# Mutating a nanobody against a Sphingomonas DMP19 protein

The target is the DNA mimic protein DMP19 C-terminal domain-containing protein from Sphingomonas.

Target sequence: MIGSIQVAKADMVAQEPWQLCLQVGYAIERLKERGCEAELSLDALHFANLWEYLGEITNGGHAQYHENEEDCTRHLEGMSELLLRIGLPGHADLLNKFGRVVVENEDHILDLWASGDHMAAKELFYNLDDHFAELERREGKLQDHLRNWLAQQPWIVTEEDQR

Starting nanobody: QVQLQESGGGLVQAGGSLRLSCAASGNITSIKLAGWYRQAPGKEREFVASIRRRGSANYADSVKGRFTISRDNAKNTVYLQMNSLKPEDTAVYYCAVTVSPYAGSGDEMQYWGQGTQVTVSS

Computed backbone of the complex, before any changes:
């Protein structure tokens, strides 16, 4: 099927929920590098962006996502739309709050970086990190929700299914 | 895989300057975090400086105000400008990078260069 992402059976049944998401994310990135992005559904592209966001925030918070992703605000609408379709409106709302923090503070953050006060810049995002932790405590881990949704997508094909 | 090639090391008098470069090549899409570490004889490797993709930089206290890290994302190259060098800065300097937020556990660097010697004479 055009636009299908092939995954190993072991990744589909892996005990660790992040394993399937990680492999699908890598596969999507490899297709984009080869110029095959037009073969991907919008859901696959938005998932890849959301998976990158989740990796950044779990490693270093929303500040790290902003520090590493040049197009972070451009991705928010598509990621939010996907989160709403998955049934995670709290996370969609959190992304909208992140977008407002970035838009309202970009010049200030750049000034803080230039002066070497990167901790003050990170502090602007701490409330969002607390909000994310509360959502996960209440609703379960975002990675688990994404893994379960991903496993149901028609564009995910296990390699043994093609043999 | 990613290969890192350091250059710019050498011998310099105290108070002098050196500029280190680290060119990354191989099968990568982008560098998320790049950094410099150093190891003097008989000591543990220590953090010197790091820089994120959008330019947010962090420095060890011992080098703040003297060293500047920078990067050219189009060339996948990282620089360390070292000014006001002291004999205590003598070490092998290692470039290190991460291309994924999930690479390794926590904030560990994913790829390391072979190192370049910096020697500061008194």
């Amino acid at each position: 099927m055009i636009g299908s992402i092939q995954v190993a059976k072991a990744d589909m049944v892996a005990q660790e929920p992040w394993q399937l998401c990680l492999q699908v994310g890598y596969a999507i990135e490899r297709l984009k590098e080869r110029g095959c992005e037009a073969e991907l559904s919008l859901d696959a592209l938005h998932f890849a962006n959301l998976w990158e966001y989740l990796g950044e925030i779990t490693n270093g918070g929303h500040a790290q996502y902003h520090e590493n992703e040049e197009d972070c605000t451009r991705h928010l609408e598509g990621m939010s739309e996907l989160l709403l379709r998955i049934g995670l409106p709290g996370h969609a709302d959190l992304l909208n709050k992140f977008g407002r923090v970035v838009v309202e503070n970009e010049d200030h953050i750049l000034d803080l970086w230039a002066s070497g006060d990167h901790m003050a810049a990170k502090e602007l995002f701490y409330n969002l990190d607390d909000h994310f932790a509360e959502l996960e405590r209440r609703e379960g881990k975002l990675q688990d929700h994404l893994r379960n949704w991903l496993a149901q997508q028609p564009w995910i094909v296990t390699e043994e299914d093609q043999r | 895989q990613v290969q890192l090639q350091e250059s710019g090391g050498g011998l310099v008098q105290a108070g002098g300057s050196l500029r280190l470069s680290c060119a990354a090549s191989g099968n990568i899409t982008s560098i998320k975090l790049a950094g410099w570490y150093r190891q003097a004889p008989g000591k543990e490797r220590e953090f010197v400086a790091s820089i994120r993709r959008r330019g947010s930089a962090n420095y060890a206290d011992s080098v703040k105000g003297r060293f500047t890290i920078s990067r050219d994302n189009a060339k996948n190259t990282v620089y360390l400008q070292m000014n006001s060098l002291k004999p205590e800065d003598t070490a092998v300097y290692y470039c290190a990078v991460t291309v994924s937020p999930y690479a390794g556990s926590g904030d560990e660097m994913q790829y390391w260069g072979q190192g370049t010697q910096v020697t500061v004479s008194s």

All structures and outcomes here are a model's predictions, plausible but never measured.

## R to N at position 52, P to T at position 101

We need a binder at least as good as the starting design. Does this mutant clear that bar?

Prediction: No, it falls far short. In CDR2, the binder's R52 makes a salt bridge with target E67 and a hydrogen bond to target Q64. In CDR3, P101 rests on target G55 and E56. The mutant cannot be placed reliably. Short, neutral asparagine cannot keep the salt bridge, but either mutation could be responsible.

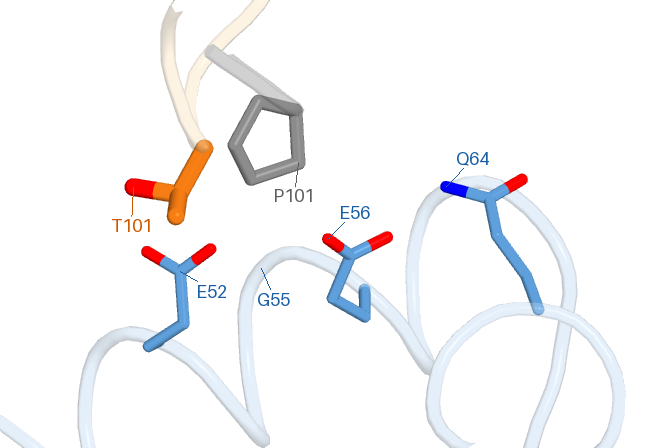
P to T at position 101, overlaid on the earlier pose, with the old side chain gray, the new orange, and target E52, G55, E56 and Q64 blue. In every panel, a dashed line is a polar contact in that particular model; the text counts only contacts that most of the models share.

## T to S at position 29, R to G at position 52

Is binding worse or better with these mutations?

Prediction: Far worse. The binder's T29, in CDR1, lies against target E29 and E33. Serine trims only a methyl group, while glycine removes the whole R52 side chain. No convincing complex emerges, and the missing arginine is the likelier, though unproven, cause.

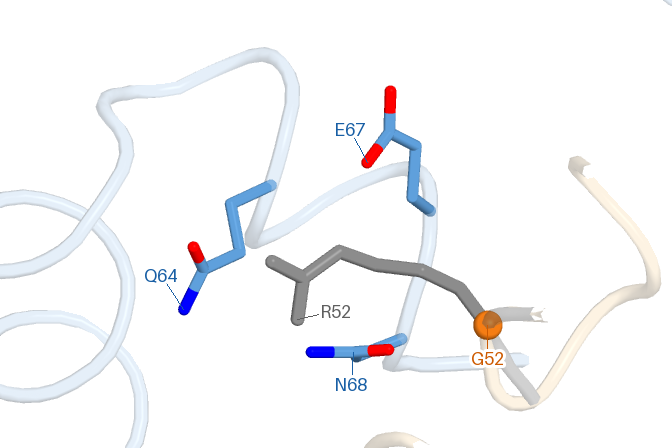
R to G at position 52, overlaid on the earlier pose beside target Q64, E67 and N68.

## R to A at position 54, S to L at position 56

How would you summarise the consequence for binding?

Prediction: Reduced binding. The binder's R54 hydrogen-bonds to target H66, pairs with target E106 and lies against target W113. Its neighbour S56 touches target E67 and W113. The mutant's placement is uncertain. Alanine gives up reach and charge, and leucine may crowd a spot suited to something small.

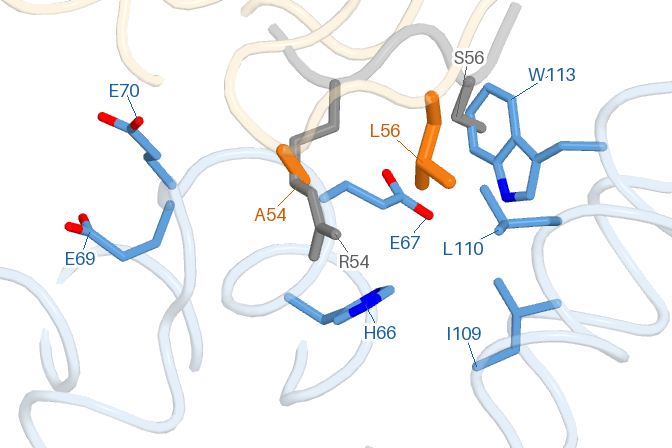
R to A at position 54 and S to L at position 56, near target H66, E67, E70 and W113.

## Y to S at position 102, D to E at position 107

Is this mutant going to bind worse?

Prediction: Yes, much worse. The binder's Y102 sits against target W51 and hydrogen-bonds to the backbone of target G55, whereas D107 has no lasting contact. The model finds no dependable fit, plausibly because serine cannot cover the tryptophan as a ring does, although the two mutations are not separated.

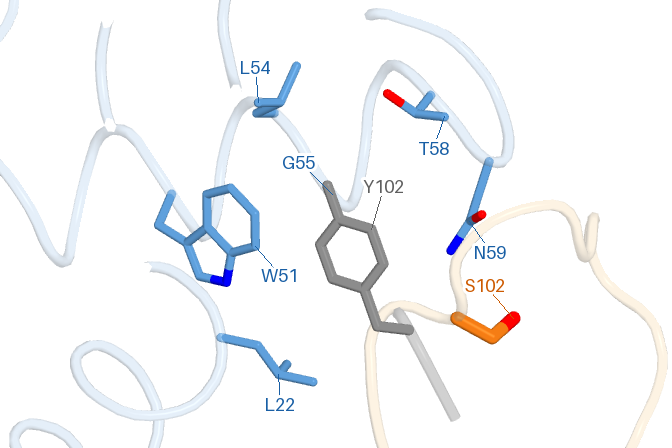
Y to S at position 102, near target L22, W51 and G55.

## R to V at position 53

The starting design is still the running best. Does this mutant at least match it?

Prediction: Yes, and surpasses it. The binder's R53 touches target N68 and forms a salt bridge with target E70. Valine gives up that bridge but nestles against both residues, and its backbone hydrogen-bonds to target E67 and N68. The binder's Y102 also gains contact with target L22. A compact, branched side chain may let the loop settle closer. This mutant becomes the running best.

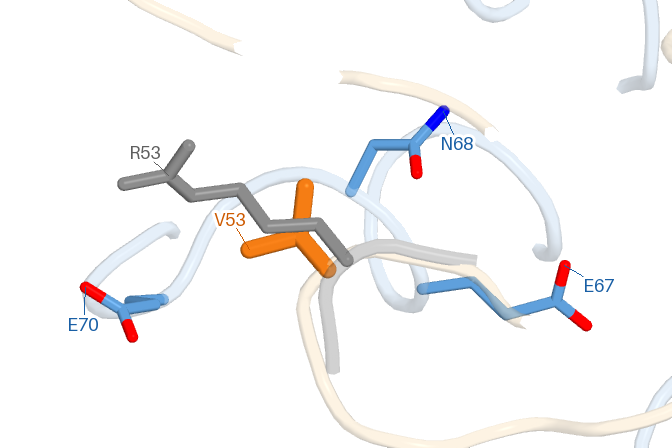
R to V at position 53, beside target E67, N68 and E70.

## P to F at position 101

Does this mutation make binding worse or better?

Prediction: Far worse. The binder's P101 leans on target E56, and with phenylalanine there is no trustworthy pose. Proline restricts the backbone, so replacing it may loosen CDR3, which would also fit the earlier threonine mutant. The large ring may lack room as well.

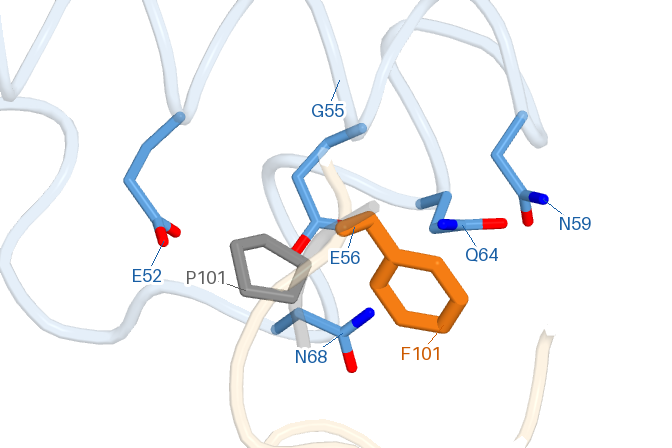
P to F at position 101, near target G55, E56 and N59.

## R to H at position 52, S to A at position 56

What, in short, does this pair do to binding?

Prediction: It greatly reduces it. The binder's R52 engages target Q64, E67 and N68, while S56 meets target E67 and W113. The mutant has no clear binding position. Histidine, shorter and mostly uncharged, is probably a poor partner for glutamate, and losing serine's hydroxyl may add to the cost.

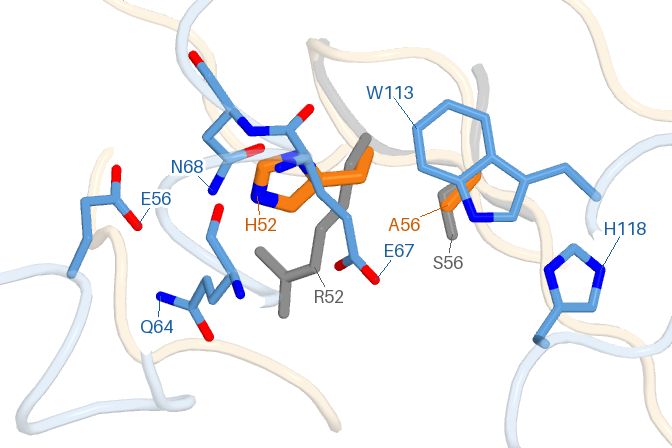
R to H at position 52 and S to A at position 56, overlaid on the earlier pose near target Q64, E67 and W113.

## V to Q at position 53

Will this mutant bind the target worse?

Prediction: Yes, far worse. The binder's V53 fits against target N68 and E70, with backbone hydrogen bonds alongside. With glutamine, the model cannot settle on an arrangement. Flexibility may hurt, but the original arginine is also long and flexible, so the contacts do not explain the size of the drop.

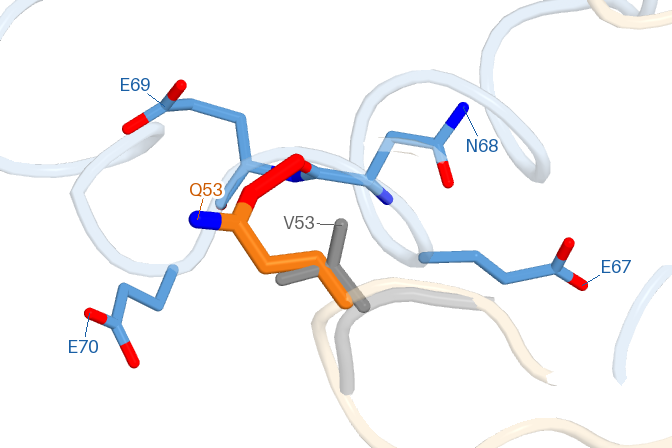
V to Q at position 53, beside target E67, N68, E69 and E70.

## N to D at position 58, A to P at position 103

We need to equal the running best or beat it. Does this mutant manage that?

Prediction: Yes, it beats it. The binder's position 58 only grazes target H118, before and after. Its A103 has no stable contact, but proline presses against target W51 and L54. Nearby, P101 gains target N59, and Y102 gains target W18. Proline plausibly covers a hydrophobic patch while stiffening the loop, though its effect is not isolated. Both mutations carry forward.

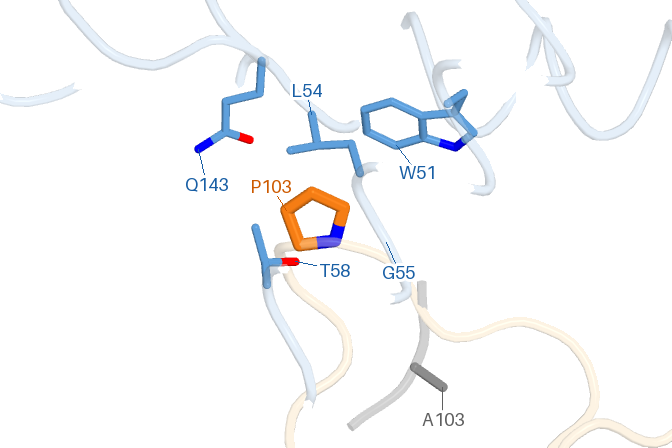
A to P at position 103, with the old binder overlaid on the new pose near target W51, L54 and Q143.

## R to M at position 52, V to A at position 53

Is binding better or worse this time?

Prediction: Worse. Methionine still touches target E67, but loses arginine's salt bridge and its hydrogen bond to target Q64. Alanine keeps valine's contacts with target N68 but no longer reaches target E70. The binder's S56 gains a hydrogen bond to target E67, while R54 loses its backbone bond there. Touching this acidic stretch seems no substitute for pairing with it.

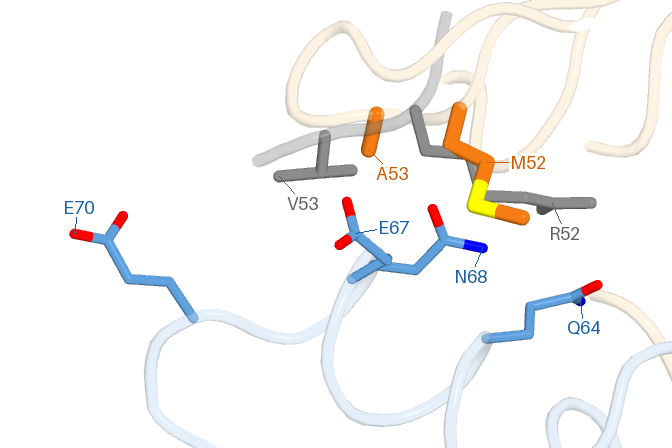
R to M at position 52 and V to A at position 53, beside target Q64, E67, N68 and E70.

## G to E at position 106, D to N at position 107

How would you sum up the effect on binding?

Prediction: Enhanced binding. The binder's G106 makes a backbone hydrogen bond to target N59, which D107 only brushes. Afterwards, position 106 has no persistent contact, while N107 rests against target N59. A neutral amide may suit that neighbour, but this trade does not clearly explain the gain. Both mutations join the running best.

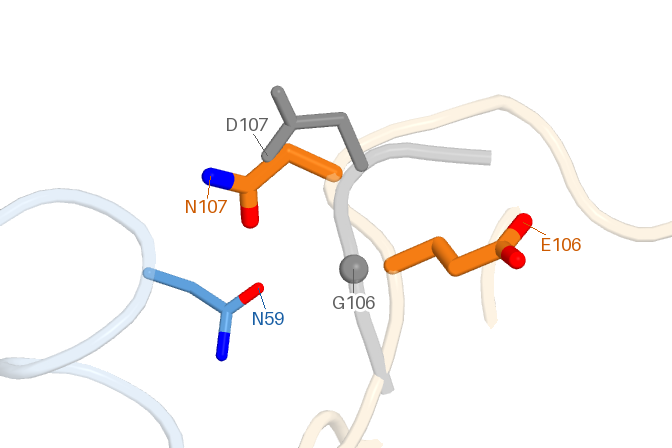
G to E at position 106 and D to N at position 107, near target N59.

## R to N at position 52, Y to F at position 102

Should we expect weaker binding?

Prediction: Yes, much weaker. The binder's Y102 lies among target W18, L22 and W51, and phenylalanine keeps the ring but drops the hydroxyl. Asparagine again removes the charge facing target E67. No credible pose results, and because R52 changes too, we cannot tell whether phenylalanine alone is tolerated.

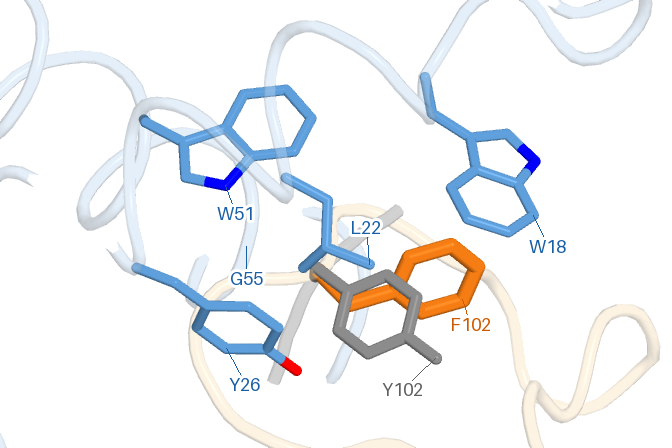
Y to F at position 102, near target W18, L22, Y26 and W51.

## R to M at position 52, A to S at position 57

Does this mutant clear the bar set by the running best?

Prediction: No, it misses by a wide margin. The binder's A57 hydrogen-bonds to target H118 through its backbone, as serine could in principle. Methionine cannot reproduce R52's polar bonds to target Q64 and E67. That is the likelier problem, although the mutant's geometry is too uncertain to say.

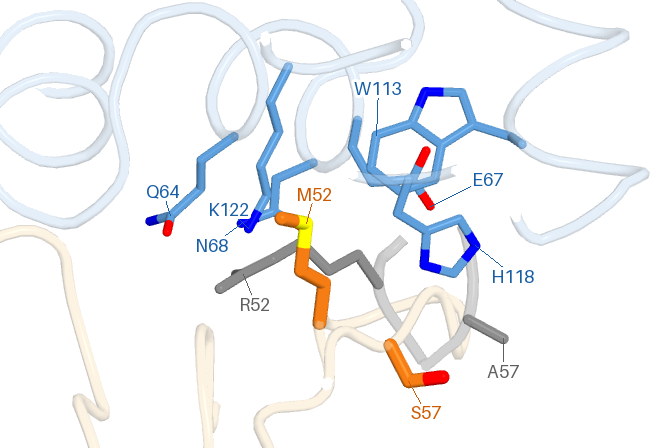
R to M at position 52 and A to S at position 57, near target Q64, E67 and H118.

## Y to N at position 102, P to A at position 103

Do these mutations worsen or improve binding?

Prediction: They worsen it sharply. Together, the binder's Y102 and P103 cover target W18, L22, W51, L54 and Q143. The mutant finds no assured placement, probably because a small amide and a methyl group offer too little to this largely hydrophobic surface.

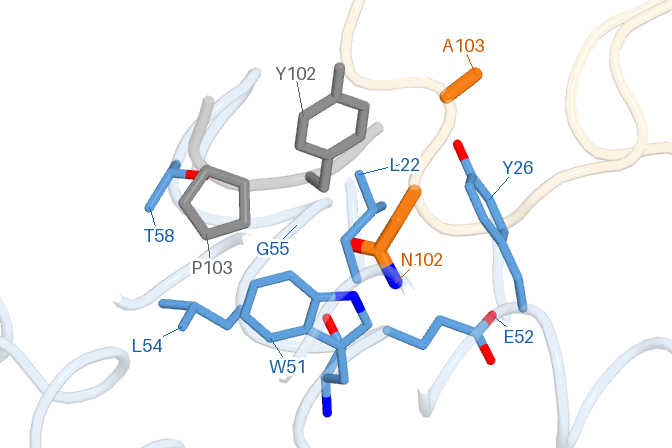
Y to N at position 102 and P to A at position 103, near target L22, W51 and L54.

## A to P at position 57, G to R at position 104

What is the binding consequence of this pair?

Prediction: Greatly reduced binding. Proline loses A57's backbone hydrogen bond to target H118, perhaps because it lacks an amide hydrogen or bends the chain. The binder's position 104 merely skims target W18 before and target N59 after. Its V53 also loses a hydrogen bond to target N68, and R54 and S56 lose contacts, suggesting that CDR2 shifts. A new contact between binder N27 and target E33 does not compensate.

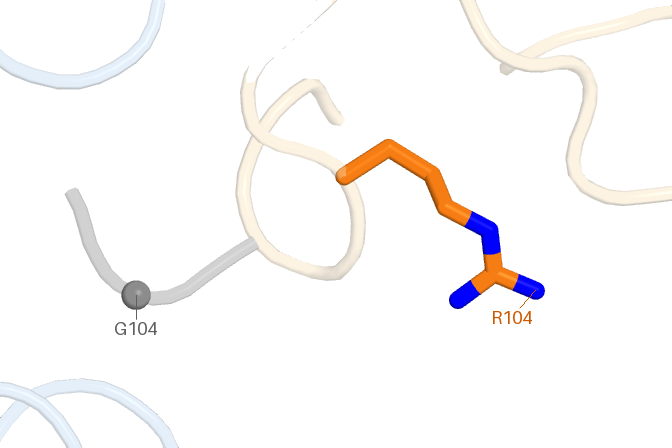
G to R at position 104, with the old binder overlaid on the new pose and no target residue close enough to draw.

## What the target wants

The overall best carries R to V at position 53, N to D at position 58, A to P at position 103, G to E at position 106 and D to N at position 107. It is predicted to bind far better than the start, with moderate confidence in its interface.

Final nanobody: QVQLQESGGGLVQAGGSLRLSCAASGNITSIKLAGWYRQAPGKEREFVASIRVRGSADYADSVKGRFTISRDNAKNTVYLQMNSLKPEDTAVYYCAVTVSPYPGSENEMQYWGQGTQVTVSS

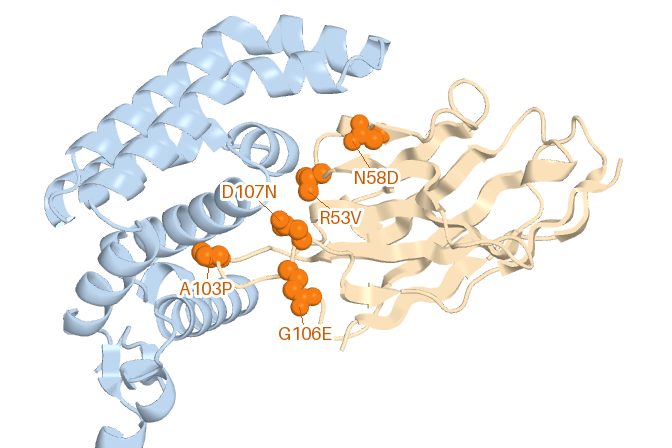
The final complex, with the target pale blue, the binder pale orange and the mutated side chains as orange spheres.

In the binder's CDR2, the predictions favor arginines at positions 52 and 54, paired with target E67 and E106, and a compact valine between them. They also favor keeping the small S56 and A57, which hydrogen-bond to target H118. In CDR1, the unmutated K32 adds a salt bridge to target E52.

In CDR3, they favor proline, tyrosine and proline at positions 101 to 103, with the latter two covering the hydrophobic patch around target W51. The binder's N107 sits against target N59, though its benefit is seen only together with glutamate at position 106.

The predictions argue against glutamine at position 53 and phenylalanine at position 101. On the evidence of paired mutations, they also discourage replacing either arginine, shrinking Y102 or putting proline at position 57.